Shaping a minibinder against cathepsin X

The target was cathepsin X from Rhabditomorpha, possibly a single domain of it: MIPTCFFSECDPYNRCGSCWPGECFSIRNYTLYKVSEYGSVRGYEKMKAEIYHKGPIACGIAATKAFETYAGGIYKEVTDEDIDHIISVHGWGVDHETGVEYWIGRNSWGQPWGENGWFKVVTSQYKNAGSKYNLKIEEDCVWADPIV

The starting binder had 94 residues: HRRIVRVRDEMPIFRLPDDDDDGDVRLFVILFITFIYDDGTKEIVLVLPNLTFRPGQTAVSFSFPNDGYTVEVTIFRDLETGEFSRRIEATEDN

The two are predicted to dock like this:
């Protein structure tokens, strides 16, 4: 068997890949987890039910340039960008002064980003506007039960 | 010592992002792979890779070790339909 995973070039974002003539791919910028079960979840109510009963879920978001500079608070942004990044959603809360509801998420961009690597983004309840302000965080989620 | 007798996989439905004007397509993938062993046990692995198709490229692949195997994942795209498919191969380490 010809090895298909060669030592590869790495970029400053810790990405490694290998190339065949006419082909290139990324490697080592992936995470592996052993799980016992998995499923899909989409939408505000099903996300809350899943998180409440089984804990955190993985969701796609539109990771915009503006979001890359997020430094705290309850995030909201209108964007046409498609989902291109995965994060975990751990729960939700309500700002009692404003009544604004938000998801509590964990990002993979390190502790200096956001609120020590965490973020808050409005739910679809914000202005009753669906996905308009929340980076499409409610549109494509999965759950998995980790093996400890 | 146990041997894989079957490999299954599932990619949950996500919207695939369009890339910028350079024509690259970044593939956003959540991949579950189930290994079924000859002793009747199974193992499910969640894989979260970062993959990019350059213009005209129809296949990208990566590999990882798992329990005495080297697992290779290849993701294909059909340039005419825009559809994706995949192949998972597990090769026993010596």
């Amino acid at each position: 068997m010809i090895p298909t995973c060669f030592f590869s070039e790495c970029d400053p974002y810790n990405r490694c890949g290998s190339c065949w003539p006419g082909e290139c791919f990324s490697i080592r910028n992936y995470t592996l987890y052993k799980v016992s079960e998995y499923g899909s979840v989409r939408g505000y109510e099903k996300m809350k039910a899943e998180i409440y009963h089984k804990g955190p879920i993985a969701c796609g978001i539109a990771a915009t340039k503006a979001f890359e500079t997020y430094a705290g608070g309850i995030y909201k942004e209108v964007t046409d960008e498609d989902i291109d990044h995965i994060i975990s959603v751990h729960g939700w809360g309500v700002d009692h002064e404003t009544g604004v509801e938000y998801w509590i998420g964990r990002n993979s961009w390190g502790q200096p980003w956001g609120e020590n690597g965490w973020f808050k983004v409005v739910t679809s309840q914000y202005k009753n506007a669906g996905s308009k302000y929340n980076l499409k965080i409610e549109e494509d989620c999965v759950w998995a039960d980790p093996i400890v | 010592h146990r041997r894989i007798v079957r490999v299954r996989d599932e990619m949950p439905i996500f919207r695939l992002p369009d890339d910028d004007d350079d024509g690259d397509v970044r593939l956003f993938v959540i991949l579950f792979i189930t290994f079924i062993y000859d002793d009747g046990t199974k193992e499910i692995v969640l894989v979260l890779p970062n993959l990019t198709f350059r213009p005209g490229q129809t296949a990208v692949s990566f590999s990882f070790p798992n329990d005495g195997y080297t697992v290779e994942v290849t993701i294909f795209r059909d340039l005419e339909t825009g559809e994706f498919s995949r192949r998972i191969e597990a090769t026993e380490d010596n």

The site centred on an exposed target strand running from Tyr30 through Val35 to Tyr38. The binder's third strand paired with it, backbone to backbone, while its first and second strands covered a patch around target Ile86 and Asp140, and its fourth reached target Ile27 and Tyr30.

Every structure and effect here came from computation, by comparing predicted interfaces, and none was measured. Each trial edited the best binder so far, called the parent.

1. We began with Phe62Leu, in the binder's fourth strand, where the phenylalanine lay against target Ile27 and Tyr30. The variant's predicted grip was tighter than before, and it became the parent. The binder shifted, leaving leucine against Tyr30. A medium-sized, flexible side chain may have fitted there more comfortably than a rigid ring.

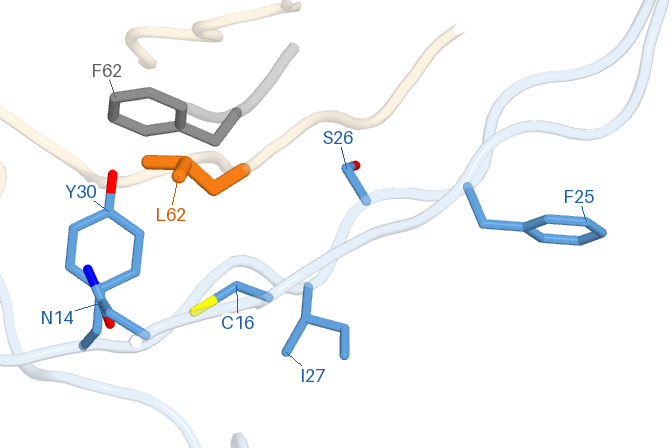
Phe62Leu near target Ile27 and Tyr30, with the old side chain gray, the new one orange and target residues blue. Throughout, dashed lines are the polar contacts of just the one model drawn; some don't hold up in repeat predictions, and the text doesn't count them.

2. Val60Trp/Phe64Tyr altered the same strand. Val60 had no lasting contact, while Phe64 rested on target Tyr30 and Leu32. With these edits, the binder was predicted to hold the target less firmly, and we kept the parent. No reliable binding arrangement emerged, so crowding by tryptophan or an awkward tyrosine hydroxyl remained guesses.

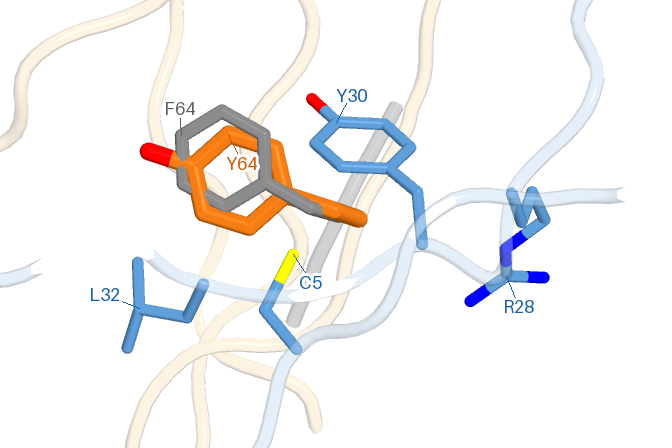
Phe64Tyr laid onto the parent's pose, near target Tyr30 and Leu32.

3. In Phe32Lys/Asn50Gln, the second-strand phenylalanine had touched target Val35, Tyr38 and Ala144, whereas Asn50 had no steady partner. In silico, affinity fell far below the parent's, and the pair was dropped. The model could not place this variant with confidence. Putting a charge into a hydrophobic patch was a plausible cause, though not an isolated one.

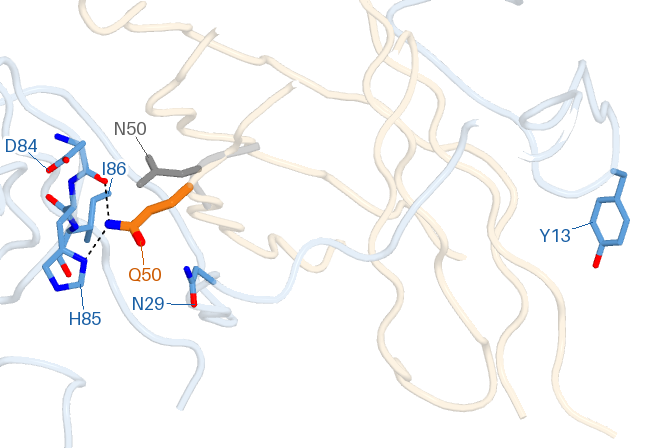
Asn50Gln with target Asn29, His85 and Ile86.

4. Leu51Ile/Gln57Met/Val60Gly/Glu72Arg changed residues in strands three to five and a loop, none in steady contact with the target. The modelled complex bound more tightly, and all four edits were carried forward. In a shifted pose, Ile51, Met57 and the binder's unchanged Phe53 gathered around target Phe25, with Ile51 also reaching Ile27. Gly60 grazed that patch, and Arg72 found no partner. Burying the exposed ring probably helped, but no single edit could take credit.

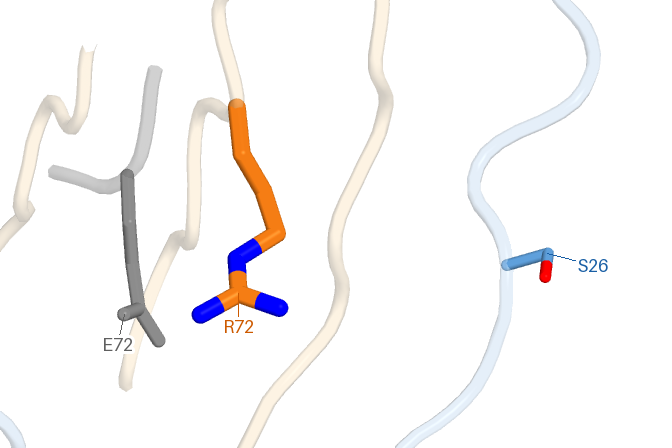
Glu72Arg near target Ser26.

5. Next came Leu62Val/Ser63Trp/Phe76Leu/Arg87Gln. Leu62 now touched target Ile27 and Tyr30, and Ser63 made a backbone hydrogen bond with Tyr30. Phe76 brushed target Trp20, and Arg87 bonded to the backbone of target Asn14. The predicted grip was looser, so the parent stayed. Val62 lost Ile27, and Trp63 gave up its bond to lie on target Pro12 and Tyr13. Leu76 and Gln87 settled against Trp20, apparently without making up for those losses.

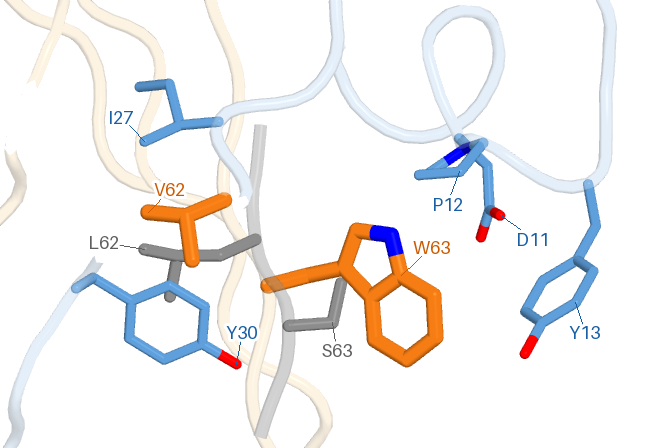
Ser63Trp/Leu62Val with target Pro12, Tyr13, Ile27 and Tyr30.

6. Ile44Val/Arg77Glu/Arg86Ser/Ile88His included just one contact residue, third-strand Ile44, which paired with the backbone of target Val35 and nestled against Val35 and Tyr38. With this set, the binder held the target far less firmly in the prediction, and it was discarded. There was no dependable pose to inspect. Shortening Ile44 might have hurt, as might altering the binder's charge and fold.

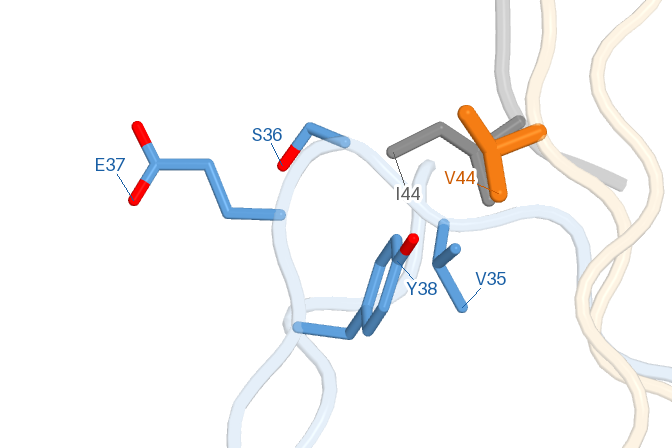
Ile44Val beside target Val35 and Tyr38.

7. Pro12Lys/Phe14Tyr moved us to the first strand. Pro12 had no steady contact, and Phe14 lay on target Gly60, Ile83, His85 and Ile86. Computed affinity improved, giving a new parent. Lys12 formed a salt bridge with target Asp140 and leaned on Val142. Tyr14 covered target Ile83 through Ile86 and also hydrogen-bonded to Asp140. Together, the edits seemed to satisfy that carboxylate while preserving the aromatic packing.

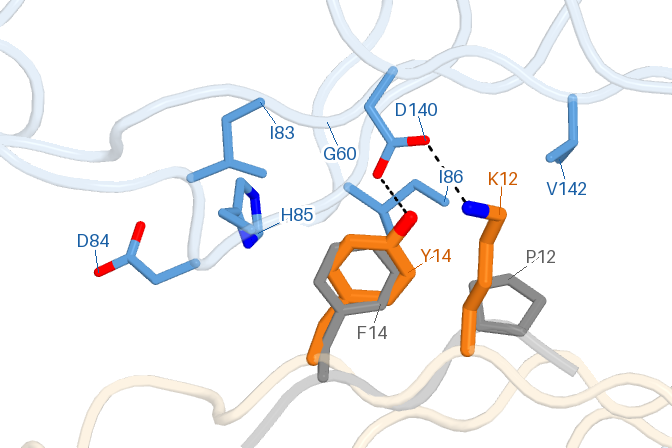
Phe14Tyr/Pro12Lys with target Ile83 through Ile86, Asp140 and Val142.

8. Ser63Thr/Ile88Val combined the residue bonded to target Tyr30 with a sixth-strand residue lacking steady contacts. The complex was predicted to bind about as tightly as the parent's, and neither edit was kept. Thr63 preserved the bond, and Val88 remained unengaged. The pose shifted and binder Thr58 gained hydrogen bonds to target Glu23, to no evident benefit.

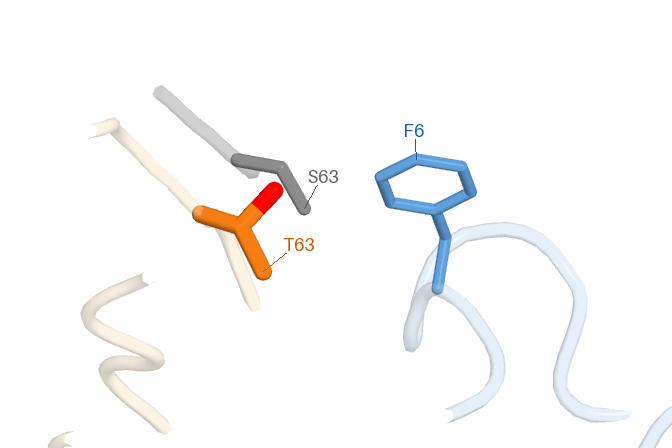
Ser63Thr near target Phe6.

9. In Phe53Met/Leu62Val/Phe64Val/Arg72Lys, the old residues touched, respectively, target Phe25, Ile27 with Tyr30, Leu32 and, faintly, Ser18. The modelled grip was far looser, and we retained the parent. The smaller hydrophobic residues still reached their partners, but Lys72 had none. Binder Val47 lost target Leu32, and binder Ser63 lost its bond to Tyr30. Despite new contacts elsewhere, trimming several side chains probably left the interface less well filled.

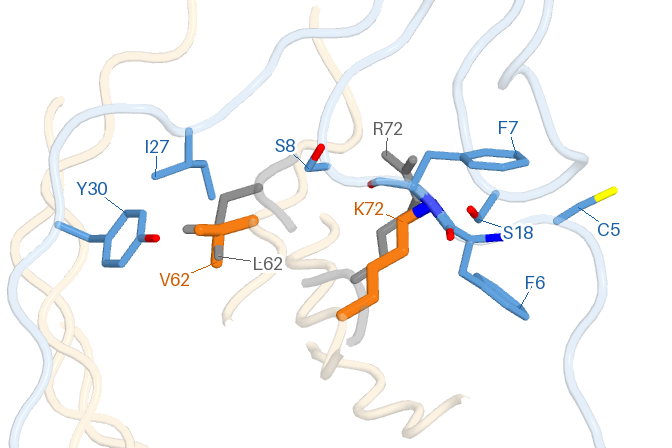
Leu62Val/Arg72Lys with target Ser18, Ile27 and Tyr30.

10. Glu43Asp shortened a third-strand residue that formed a salt bridge with target Lys34. With this edit, the binder was expected to hold the target about as firmly, so the parent stood. Aspartate scarcely reached Lys34, while binder Val45 met that lysine and binder Thr58 and Ala59 paired with target Glu23. Either the bridge contributed little or these contacts compensated.

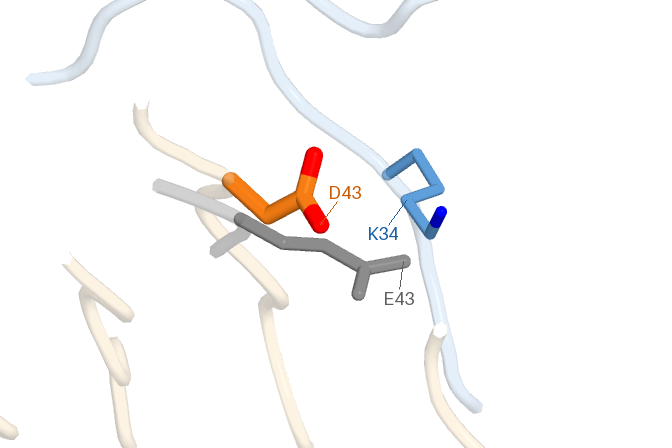
Glu43Asp beside target Lys34.

11. Then came Lys12Leu/Leu48Phe/Ala59Ser/Arg87Thr. Lys12 engaged target Asp140 and Val142. Leu48 paired with target Thr31 and lay on Tyr33, and Ala59 paired with target Phe25. Arg87 bonded to the backbone of target Tyr13 and sat against the like-charged target Arg15. In silico, affinity declined steeply, and the set was rejected. Phe48 and Ser59 kept their backbone bonds in a shifted pose, but Thr87 disengaged and Leu12 only grazed Val142. Losing the Asp140 salt bridge probably contributed, and the bulkier Phe48 may have pushed binder Leu46 off Tyr33.

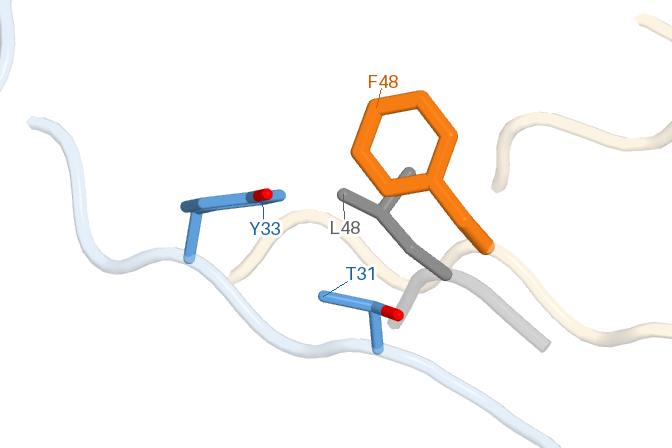
Leu48Phe with target Thr31 and Tyr33.

12. Tyr14Val/Ser85Thr replaced the ring that covered target Ile83 through Ile86 and bonded to Asp140, along with a sixth-strand serine without steady contacts. The computed complex bound less tightly, leaving the parent in place. Val14 reached only Ile86, Thr85 found no partner, and binder Phe28 slipped off Ile86 as the pose moved. Valine likely offered too little surface, and it had no hydroxyl for Asp140.

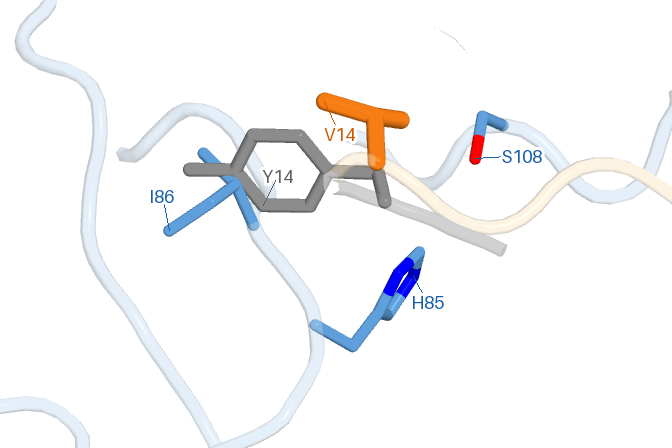
Tyr14Val with the old binder laid onto the new pose, near target His85 and Ile86.

13. Phe32Tyr/Ile44Val/Leu48Val/Asn66Gln centred on the paired strands. Phe32 touched target Tyr38 and Ala144, Ile44 touched Val35 and Tyr38, Leu48 touched Tyr33, and Asn66 skimmed Lys34. The predicted grip was much looser, and these edits were set aside. Both valines kept their backbone bonds and packing partners, Gln66 still skimmed Lys34, and Tyr32 exchanged Ala144 for Val142. Binder Tyr14 lost target Asp84, and binder Asn50 lost its packing on target Asn29. These modest changes did not readily explain so large a drop.

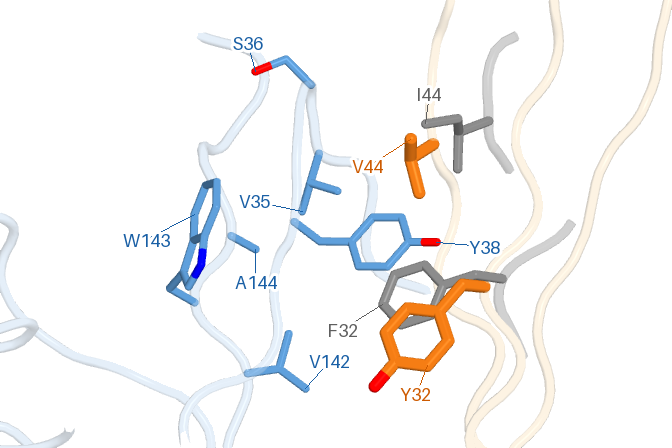
Ile44Val/Phe32Tyr with target Val35, Tyr38, Val142 and Ala144.

14. Ser63Thr returned alone, at the residue bonded to target Tyr30. With it, the modelled binder held the target about as firmly, and the parent was unchanged. The backbone hydrogen bond survived, suggesting that an extra methyl group was tolerated but added nothing.

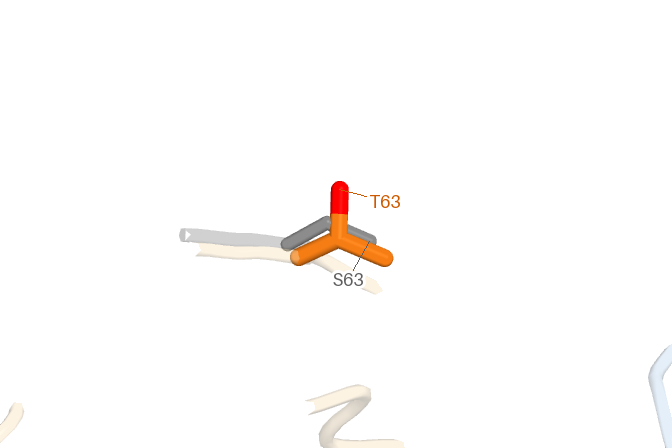
Ser63Thr, with no target residue close enough to be drawn.

15. In Asp21Gly/Leu27Pro/Pro49Ala/Ile88Val, only third-strand Pro49 had been touching the target, lightly, at Ile27, Asn29 and Tyr30. Predicted affinity improved, and this became the parent. Ala49 settled onto Tyr30, while the other new residues made no steady contact. Removing proline may have let the pairing strand relax, though indirect effects from the other edits could not be excluded.

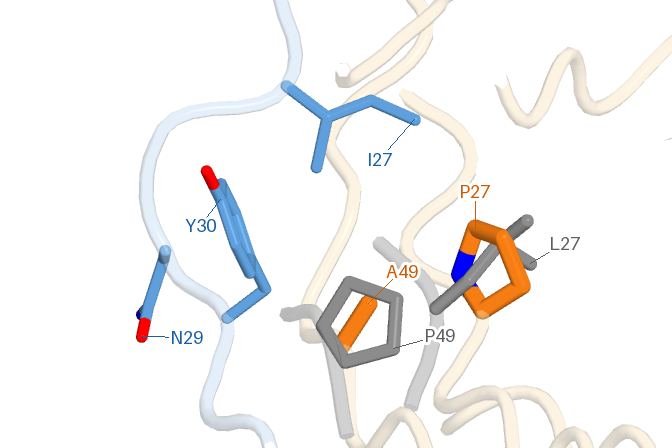
Pro49Ala/Leu27Pro with target Ile27, Asn29 and Tyr30.

16. Tyr14Leu/Phe28Trp/Ala49Tyr/Arg87Glu came next. Tyr14 held target Ile83 through Ile86 and Asp140, Phe28 lay on Ile86, Ala49 lay on Tyr30, and Arg87 brushed the loop from target Arg15 to Gly17. The complex was predicted to bind far less tightly, so we kept the parent. Leu14 lost His85 and Asp140, Trp28 bonded to His85, Tyr49 added Ile27, and Glu87 grazed target Ser18. The pose shifted, breaking binder Arg15's backbone bond with target Asp84. Removing Tyr14 and adding bulk elsewhere may both have hurt.

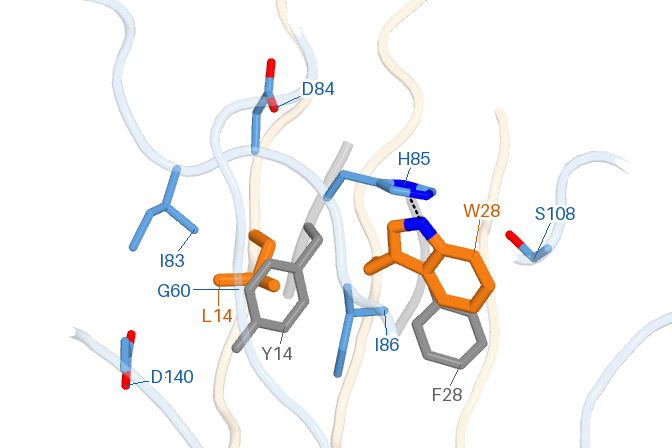
Tyr14Leu/Phe28Trp with target Ile83 through Ile86 and Asp140.

17. Thr52Val/Arg72Asn/Ile75Val/Arg87Gln edited the margins. Arg72 bonded to the backbone of target Gly17, while Thr52, Ile75 and Arg87 only skimmed target Phe25, Ile27 and the Arg15 loop, respectively. The computed grip was no tighter or looser, and the parent remained. In a shifted pose, Asn72 bonded to target Arg15, Gln87 grazed target Cys5, and the valines kept their light contacts. These peripheral interactions seemed interchangeable.

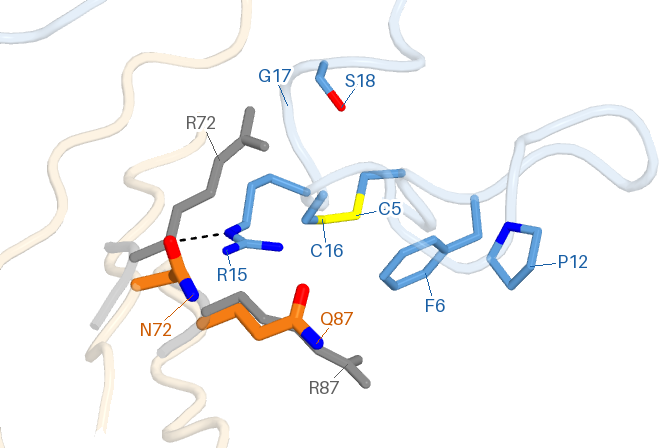
Arg72Asn/Arg87Gln with target Cys5, Arg15 and Gly17.

The best design, from trial 15, carried the edits of trials 1, 4, 7 and 15. Its interface was modelled with confidence, and it was predicted to bind far better than the start.

Its sequence was: HRRIVRVRDEMKIYRLPDDDGDGDVRPFVILFITFIYDDGTKEIVLVLANITFRPGMTAGSLSFPNDGYTVRVTIFRDLETGEFSRRVEATEDN

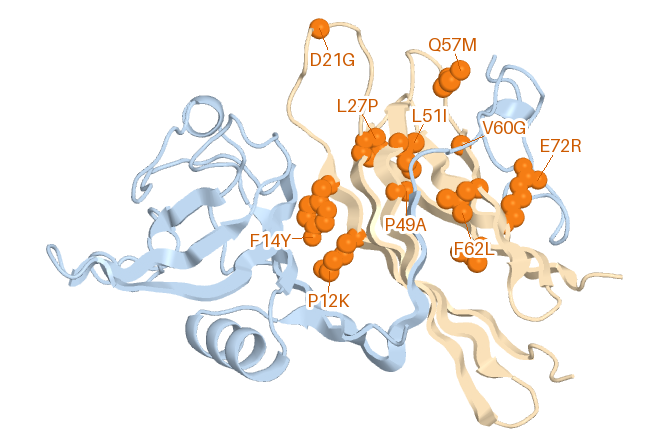
The final complex, with the target pale blue, the binder pale orange and side chains that differ from the start as orange spheres.

So what did this target want? The predictions favored a strand paired along target Asn29 to Val35 through binder Ile44, Leu46, Leu48 and Asn50, with hydrophobic support from binder Phe32 and Phe64. They favored binder Ile51, Phe53 and Met57 around target Phe25, and leucine at 62, alanine at 49 and serine or threonine at 63 near target Tyr30. Target Asp140 was best served by a positive charge at binder position 12 and a hydrogen-bonding aromatic ring at 14.

Binder positions 43, 72 and 87 appeared more forgiving. The predictions disfavored replacing Tyr14 with an aliphatic residue, shrinking Ile44 or Leu62 to valine, and adding charge or polarity at 32, although each of those edits was tried only alongside others.